User: What chemical problem does this site on a Streptomyces DUF2188 domain-containing protein pose for a nanobody?

Target: MNPTMLDSGMVRRKKEKKRPPWGIPKGIVLLATPEGWRTSVLTESGMLCGRLDVPTNTDPQEARSAAAVMVMELARDFHDTHVEVSWEPPQEPWSWTAQVTLAAESDSPSPDAEG

Starting nanobody: QVQLVESGGGLVQPGGSLRLSCVASGFSFSTSPVRSMGWFRQAPGKEREGLSRISLGSDSSTSYSDSVKGRFTISRDNAKNTVYLQMNSLKPEDTAVYYCARLYFFDLHNPTAYYWGQGTQVTVSS

Predicted complex (target, then binder):
């Protein structure tokens, strides 16, 4: 079993504690274009924009799944945070929007007491 | 925790070849099909420049900057969780620290989020 200290050998990096210049993801906009799927990830402190790493003719459901996985990994890898992605009903056939929220681990309050 | 470790740098004469390796840990190439790995370099006094990208998806698509196209080849080995950069026909202007990166988007020219390795020095000099 590897010592915890070796795995964090990064102690290495003093935990490398470098905060990314962007915050925890809060939303996704996904657009179909002739050149492929373009993704904008809204965060607490800025926006990440780029082309989704899927084939240009990927269908919308697969593109949404790929974008969600990417955003969940961004949150985990840069913020050590687990998030969930909820896609909104589409208004146009070329555009999709999602809400990104912290994963619920029974942090919902009991409705009995206050709400 | 993502970690990227580059190796394979060194001193080489002009016209020579080197193969860089980047071993990844903290994630698996096989389970992250929607991301790419890339190689970048930074010469003293210059901005870090994107060189090449390979998709971890099933098509293994690749992209190259004009400065290295035809001379450098990116590849990967999922079983070893490793990405490679084969550099041929090296020139003195290829002298730089070479960095491996995990990319979360396709684009090489407008990198939005990266996870960087520590780099490996390549020196091309006679």
């Amino acid at each position: 079993m590897n010592p915890t200290m070796l795995d964090s050998g990064m102690v290495r990096r003093k935990k490398e504690k470098k905060r990314p210049p962007w915050g925890i993801p809060k939303g996704i906009v996904l657009l179909a274009t002739p050149e492929g799927w373009r993704t904008s990830v809204l965060t607490e402190s800025g926006m990440l924009c780029g082309r989704l790493d899927v084939p240009t003719n990927t269908d919308p459901q697969e593109a949404r799944s790929a974008a969600a996985v990417m955003v969940m990994e961004l949150a985990r890898d840069f913020h050590d945070t687990h998030v969930e992605v909820s896609w909104e009903p589409p208004q146009e056939p070329w555009s999709w929007t999602a809400q990104v929220t912290l994963a619920a681990e029974s942090d919902s309050p009991s409705p009995d007491a206050e709400g | 925790q993502v970690q990227l470790v580059e190796s394979g740098g060194g001193l080489v004469q002009p016209g020579g070849s080197l193969r860089l390796s980047c071993v990844a840990s903290g994630f698996s190439f096989s389970t992250s099909p929607v991301r790419s790995m890339g190689w970048f370099r930074q010469a003293p006094g210059k901005e870090r420049e994107g060189l090449s990208r390979i998709s971890l998806g099933s098509d293994s698509s690749t992209s190259y900057s004009d400065s290295v196209k035809g001379r450098f080849t990116i590849s990967r080995d999922n079983a070893k969780n490793t990405v490679y950069l084969q550099m041929n026909s090296l020139k003195p202007e290829d002298t730089a620290v070479y960095y491996c990166a995990r990319l979360y988007f396709f684009d090489l020219h407008n990198p939005t989020a990266y996870y960087w390795g520590q780099g490996t020095q390549v020196t091309v000099s006679s």

Reply: The binder must cover greasy side chains while satisfying nearby charges. The target's helical surface mixes Met70, Leu74 and Phe78 with acidic Glu73 and Asp77, and a strand leads to another acid, Asp53. All structures and binding effects here are computed, not measured. Numbering is sequential along each chain, with no antibody scheme. Each candidate is compared with the reference, the best design so far.

User: What would you expect changing the binder's tyrosine 104 to serine to do to binding?

Reply: Probably weaken it greatly. In the CDR3 loop, Tyr104 lies against the target's Met70, Glu73, Leu74, Asp77 and Phe78 and hydrogen-bonds to Asp77. Serine is presumably too short to span that surface, and no reliable pose emerges.

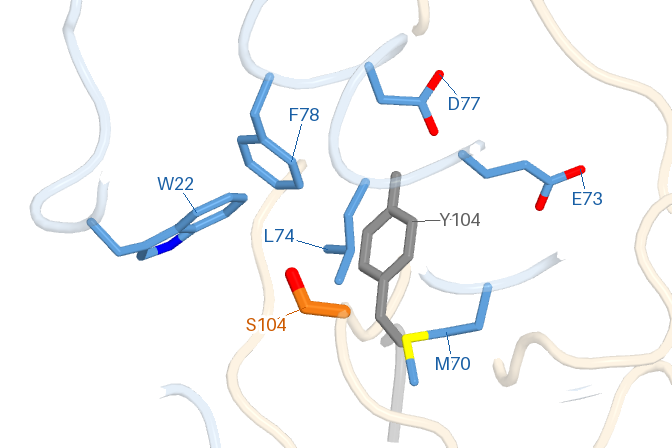
Tyrosine 104 (gray) to serine (orange), overlaid on the reference pose, with target residues including Met70 and Asp77 in blue. In every panel, a dashed line is a polar contact in that particular model; the text counts only contacts that most of the models share.

User: Is complex formation favoured or disfavoured by tyrosine 104 to lysine?

Reply: Strongly disfavoured in the prediction, with no dependable placement. Lysine could complement the target's acids, but charge apparently cannot replace the ring's broad contact.

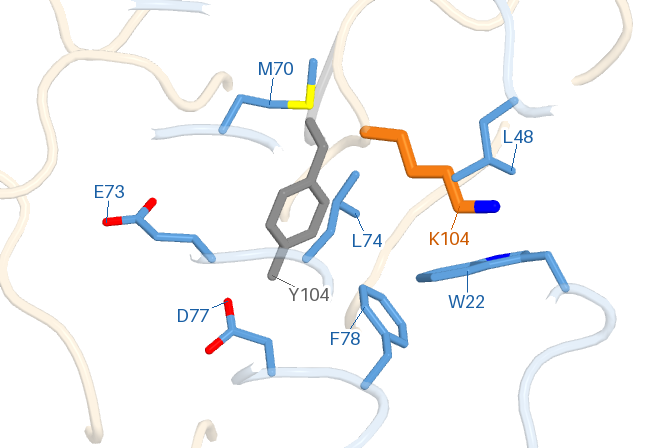
Tyrosine 104 to lysine, overlaid on the reference pose near target Glu73 and Asp77.

User: If we change tyrosine 104 to asparagine, do we lose affinity?

Reply: Yes, predicted affinity falls steeply, and the pose is uncertain. Asparagine can form hydrogen bonds, but probably lacks tyrosine's reach and nonpolar surface.

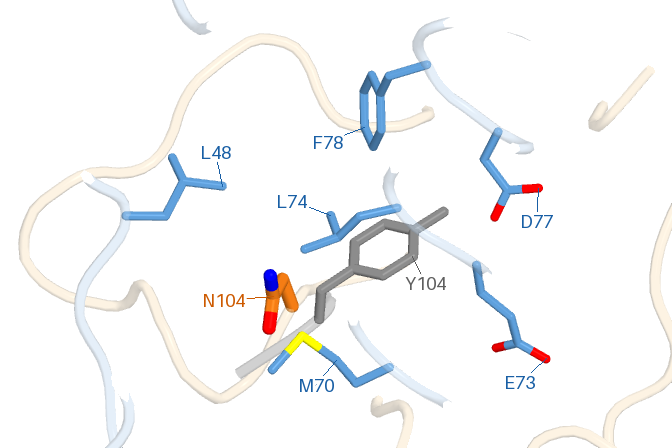
Tyrosine 104 to asparagine, overlaid on the reference pose near target Leu74 and Asp77.

User: What should tyrosine 104 to leucine do to binding?

Reply: Probably weaken it severely. Leucine is greasy, but has neither a flat ring nor a hydroxyl for target Asp77. No convincing complex results, suggesting that hydrophobicity alone is insufficient.

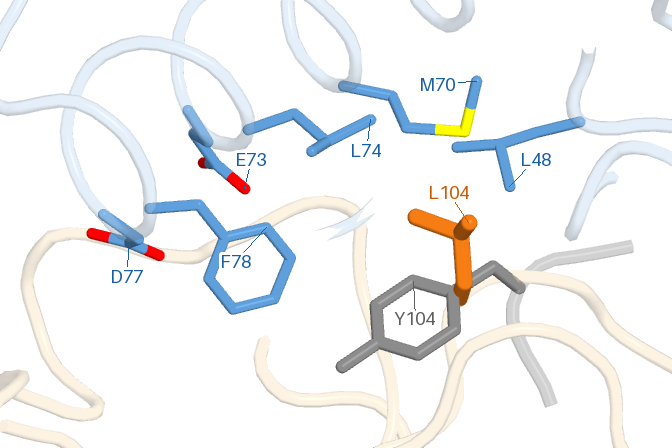
Tyrosine 104 to leucine, with target Met70, Leu74 and Phe78.

User: Does phenylalanine 105 to serine favour or disfavour the complex?

Reply: It is predicted to disfavour it heavily. This CDR3 ring covers the target's Thr39, Leu48, Cys49, Gly50 and Met70, bridging strands and helix. Serine would likely leave that patch bare, and the candidate finds no clear pose.

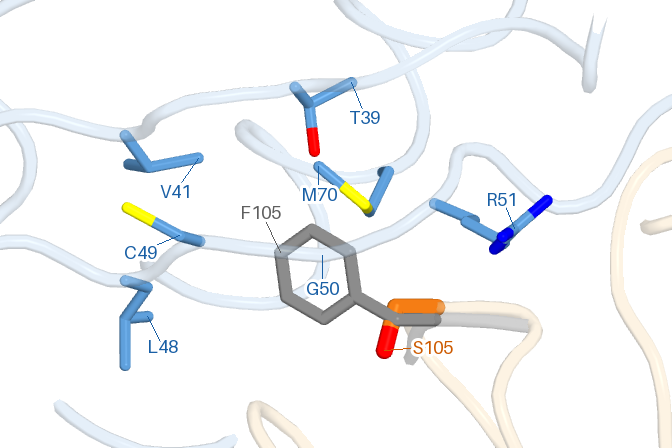
Phenylalanine 105 to serine, with target Thr39, Leu48 and Met70.

User: If we combine arginine 35 to alanine with alanine 113 to glutamine, do we lose affinity?

Reply: No, predicted affinity is roughly kept. In CDR1, Arg35's salt bridge to target Glu73 gives way to a faint touch on Asp53. In CDR3, residue 113 moves from target Trp22 to Leu48, while the binder's Thr112 gains contact with Pro21 and a backbone hydrogen bond to Trp22. Losses and gains may cancel; the starting design remains the reference.

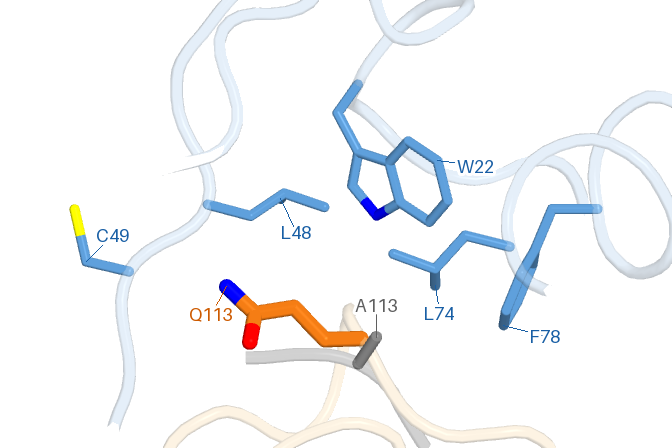
Alanine 113 to glutamine, with target Trp22 and Leu48.

User: How would you expect serine 55 to valine to affect binding?

Reply: Probably strengthen it. This CDR2 serine has no steady target contact, and valine only grazes target Asp53. The pose shifts and the binder's Thr112 gains a backbone hydrogen bond to target Trp22, so the benefit may be indirect. This candidate becomes the reference.

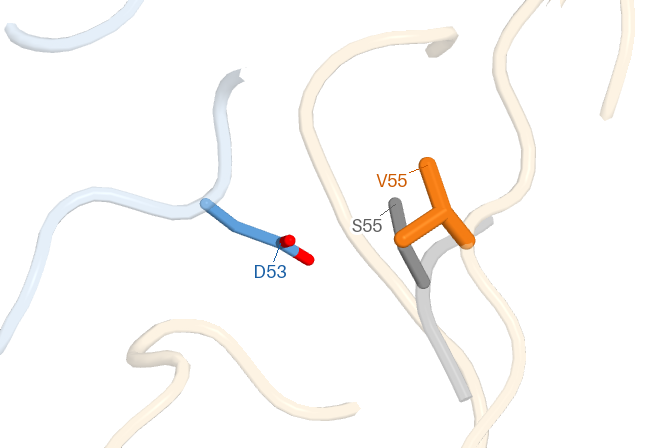
Serine 55 to valine, with target Asp53.

User: Is association favoured or disfavoured by arginine 102 to serine plus tyrosine 114 to arginine?

Reply: Strongly disfavoured, as modelled, with no trustworthy pose. In CDR3, Arg102 forms salt bridges to target Glu73 and Asp77, whereas Tyr114 merely brushes Phe78. Losing the bridges is a plausible cause, but the two substitutions cannot be separated.

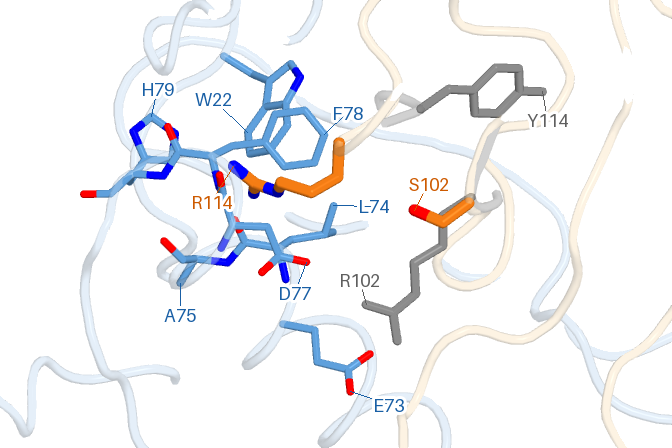
Arginine 102 to serine and tyrosine 114 to arginine, overlaid on the reference pose near target Glu73, Asp77 and Phe78.

User: Do we lose affinity with serine 36 to arginine and arginine 102 to isoleucine?

Reply: Yes, computed affinity drops sharply, and placement is unreliable. Ser36 in CDR1 hydrogen-bonds to target Asp53 through both backbone and side chain. Arginine may crowd that spot, and isoleucine cannot form Arg102's salt bridges; either or both could be responsible.

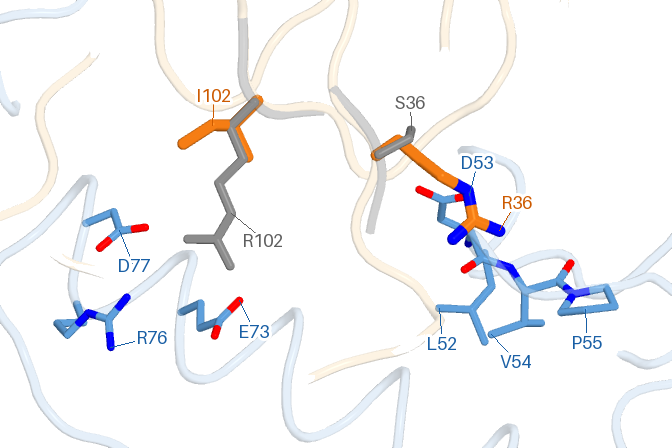
Serine 36 to arginine and arginine 102 to isoleucine, overlaid on the reference pose near target Asp53, Glu73 and Asp77.

User: What would threonine 112 to tyrosine do to binding strength?

Reply: Probably reduce it greatly. Thr112 rests on target Pro21 and makes a backbone hydrogen bond to Trp22. Tyrosine lies against both, but the bond disappears and the pose shifts, perhaps to accommodate the ring.

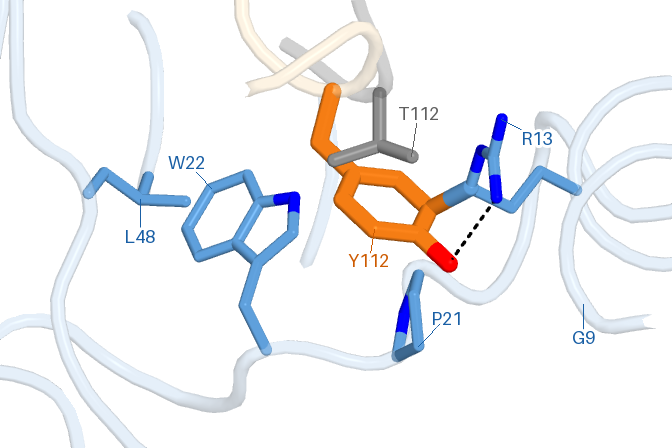
Threonine 112 to tyrosine, with target Pro21 and Trp22.

User: Is the complex favoured or disfavoured by alanine 113 to methionine?

Reply: Heavily disfavoured in the prediction. Alanine contacts target Leu48 in the current reference, as does methionine. The longer side chain gains no new partner and the binder shifts, hinting at a poor fit.

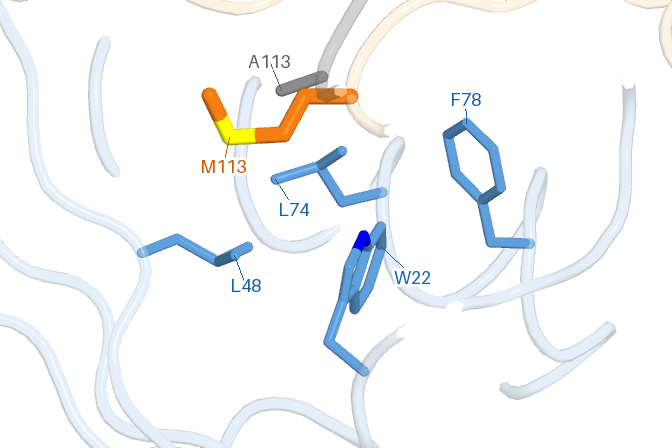
Alanine 113 to methionine, with target Trp22 and Leu48.

User: Does serine 36 to phenylalanine cost affinity?

Reply: Yes, a large loss is predicted, with no settled pose. Phenylalanine removes the hydroxyl that bonds to target Asp53 and, like arginine, may be too bulky here.

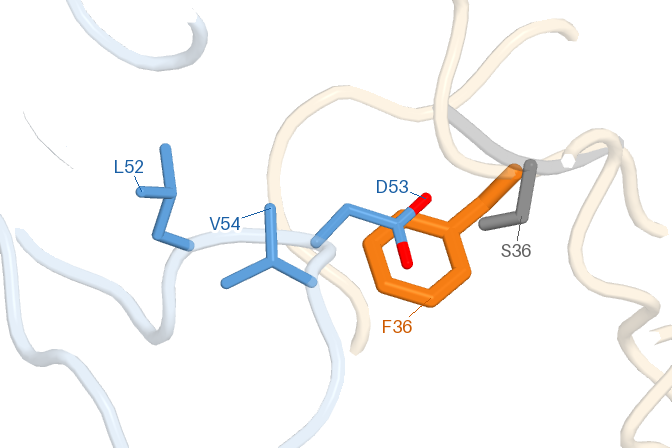
Serine 36 to phenylalanine, overlaid on the reference pose near target Leu52 and Asp53.

User: What do you expect tyrosine 104 to phenylalanine to do to binding?

Reply: Probably weaken it greatly. The ring remains, but the hydroxyl that bonds to target Asp77 is gone, and no reliable pose emerges. Together with the earlier replacements, this suggests that the site needs both ring and hydroxyl.

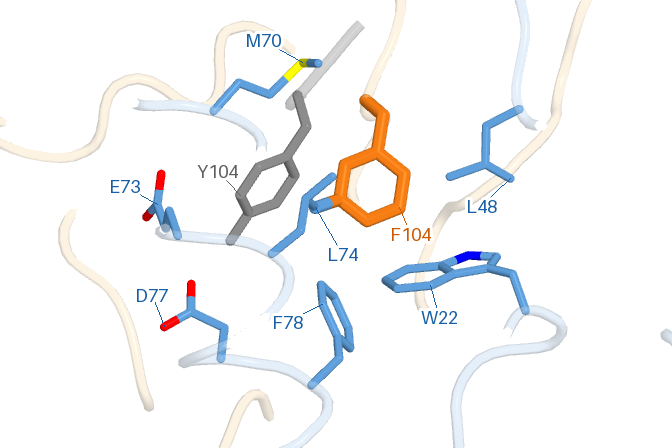
Tyrosine 104 to phenylalanine, with target Leu74, Asp77 and Phe78.

User: Is complex formation favoured or disfavoured by phenylalanine 106 to alanine with threonine 112 to glutamate?

Reply: Favoured, the prediction says. In CDR3, Ala106 keeps the backbone-to-backbone hydrogen bond with target Arg51 and the packing against Arg51 and Asp53, so the ring seems dispensable. Glu112 loses contact with target Pro21 but retains the bond to Trp22, and the binder's Asp107 gains a hydrogen bond to Arg51's backbone. Neither substitution can take sole credit; both enter the reference.

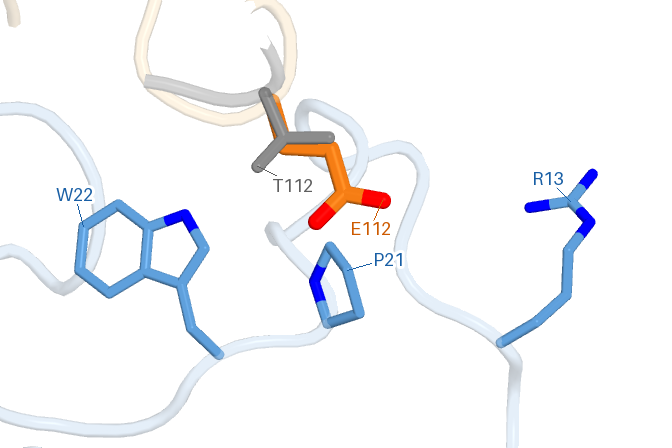
Threonine 112 to glutamate, with target Arg13, Pro21 and Trp22.

User: If we change tyrosine 115 to aspartate, do we lose affinity?

Reply: Yes, expected affinity falls steeply, and the pose becomes uncertain. This CDR3 tyrosine leans on target Asp77 and Phe78. Aspartate gives up the ring and probably repels Asp77.

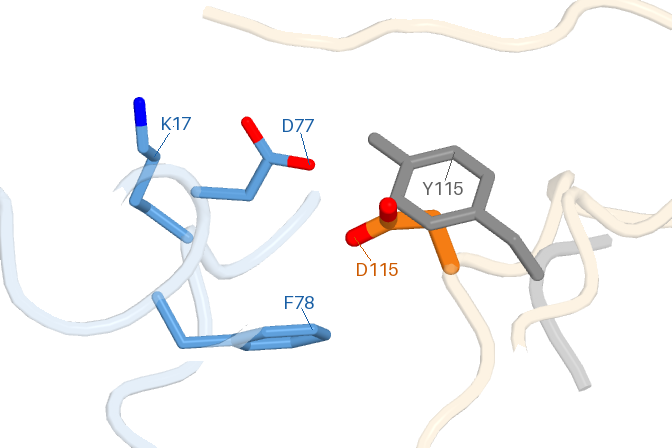
Tyrosine 115 to aspartate, with target Asp77 and Phe78.

User: How should alanine 113 to leucine affect binding?

Reply: Probably weaken it. Alanine now skims target Trp22, Leu48, Leu74 and Phe78. Leucine presses against the first two, but the binder shifts: its Tyr104 loses target Met70, and its Glu112 loses the bond to Trp22. Closer local packing apparently costs contacts elsewhere.

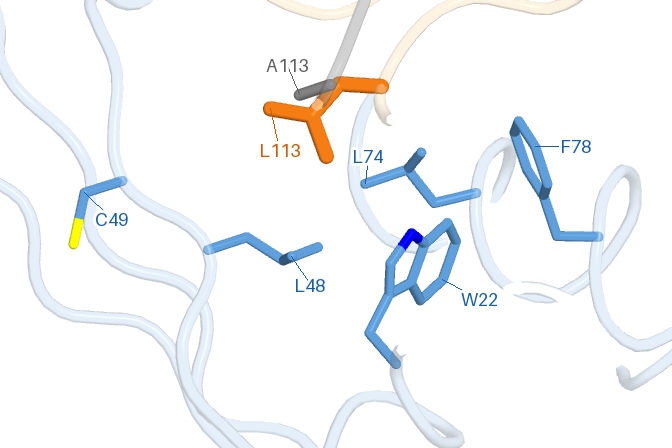
Alanine 113 to leucine, with target Trp22, Leu48, Leu74 and Phe78.

User: Do arginine 35 to tyrosine and tyrosine 104 to histidine together favour or disfavour association?

Reply: They are predicted to disfavour it strongly, leaving no credible pose. The salt bridge from Arg35 to target Glu73 is removed, and histidine may not reach Asp77. Earlier candidates cast more suspicion on position 104, though this pair does not isolate it.

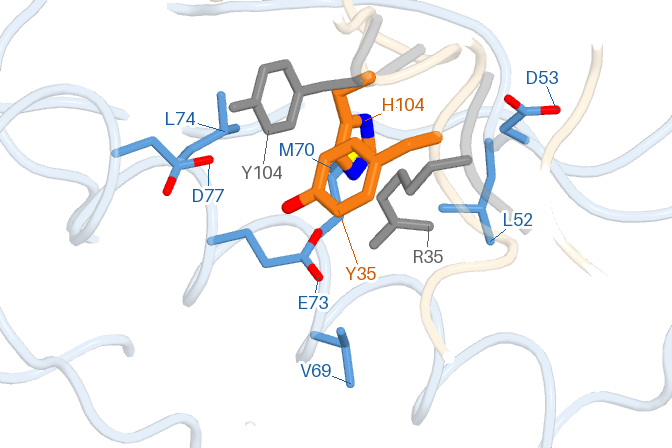
Arginine 35 to tyrosine and tyrosine 104 to histidine, overlaid on the reference pose near target Glu73 and Asp77.

User: Do we lose affinity with tyrosine 114 to alanine?

Reply: No, we gain predicted affinity, and the substitution is carried forward. Both side chains only graze target Phe78, so the contacts do not explain the gain.

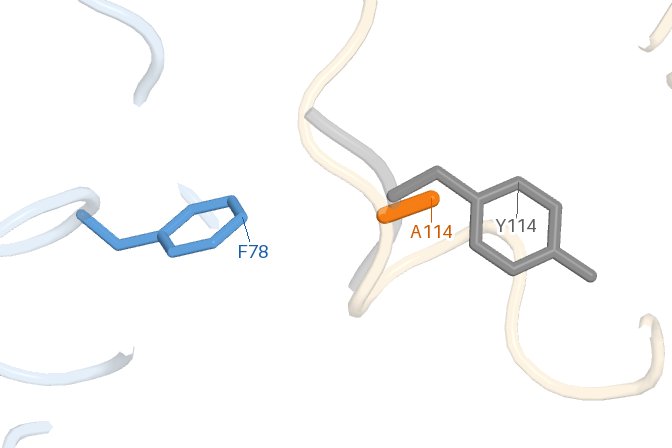
Tyrosine 114 to alanine, with target Phe78.

User: Which design is best overall?

Reply: That last candidate, predicted to bind far better than the start. It carries serine 55 to valine, phenylalanine 106 to alanine, threonine 112 to glutamate and tyrosine 114 to alanine.

Its sequence: QVQLVESGGGLVQPGGSLRLSCVASGFSFSTSPVRSMGWFRQAPGKEREGLSRIVLGSDSSTSYSDSVKGRFTISRDNAKNTVYLQMNSLKPEDTAVYYCARLYFADLHNPEAAYWGQGTQVTVSS

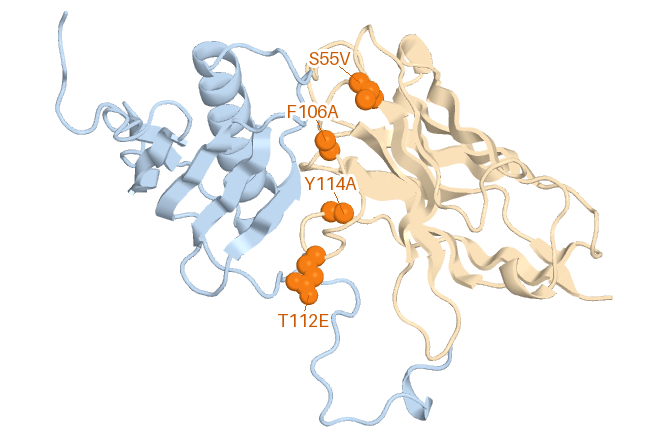
The final complex, with the target pale blue, the binder pale orange and side chains that differ from the start as orange spheres.

User: What does this target want from a binder?

Reply: The predictions favour an interface centred on CDR3: Tyr104, with ring and hydroxyl, on the target's helical surface, Phe105 across Leu48 and Met70, and Tyr115 against Asp77 and Phe78. They also favour partners for the target's acids: small, polar Ser36 for Asp53, and probably positive Arg102 for Glu73 and Asp77, though it is only replaced in paired substitutions.

Elsewhere on the binder, valine is preferred at 55, alanine suffices at 106 and 114, and backbone hydrogen bonds to target Arg51 and Trp22 appear worth preserving. The predictions argue against bulk at binder position 36, tyrosine at 112, aspartate at 115, and methionine or leucine at 113, although glutamine there is tolerated in one pairing.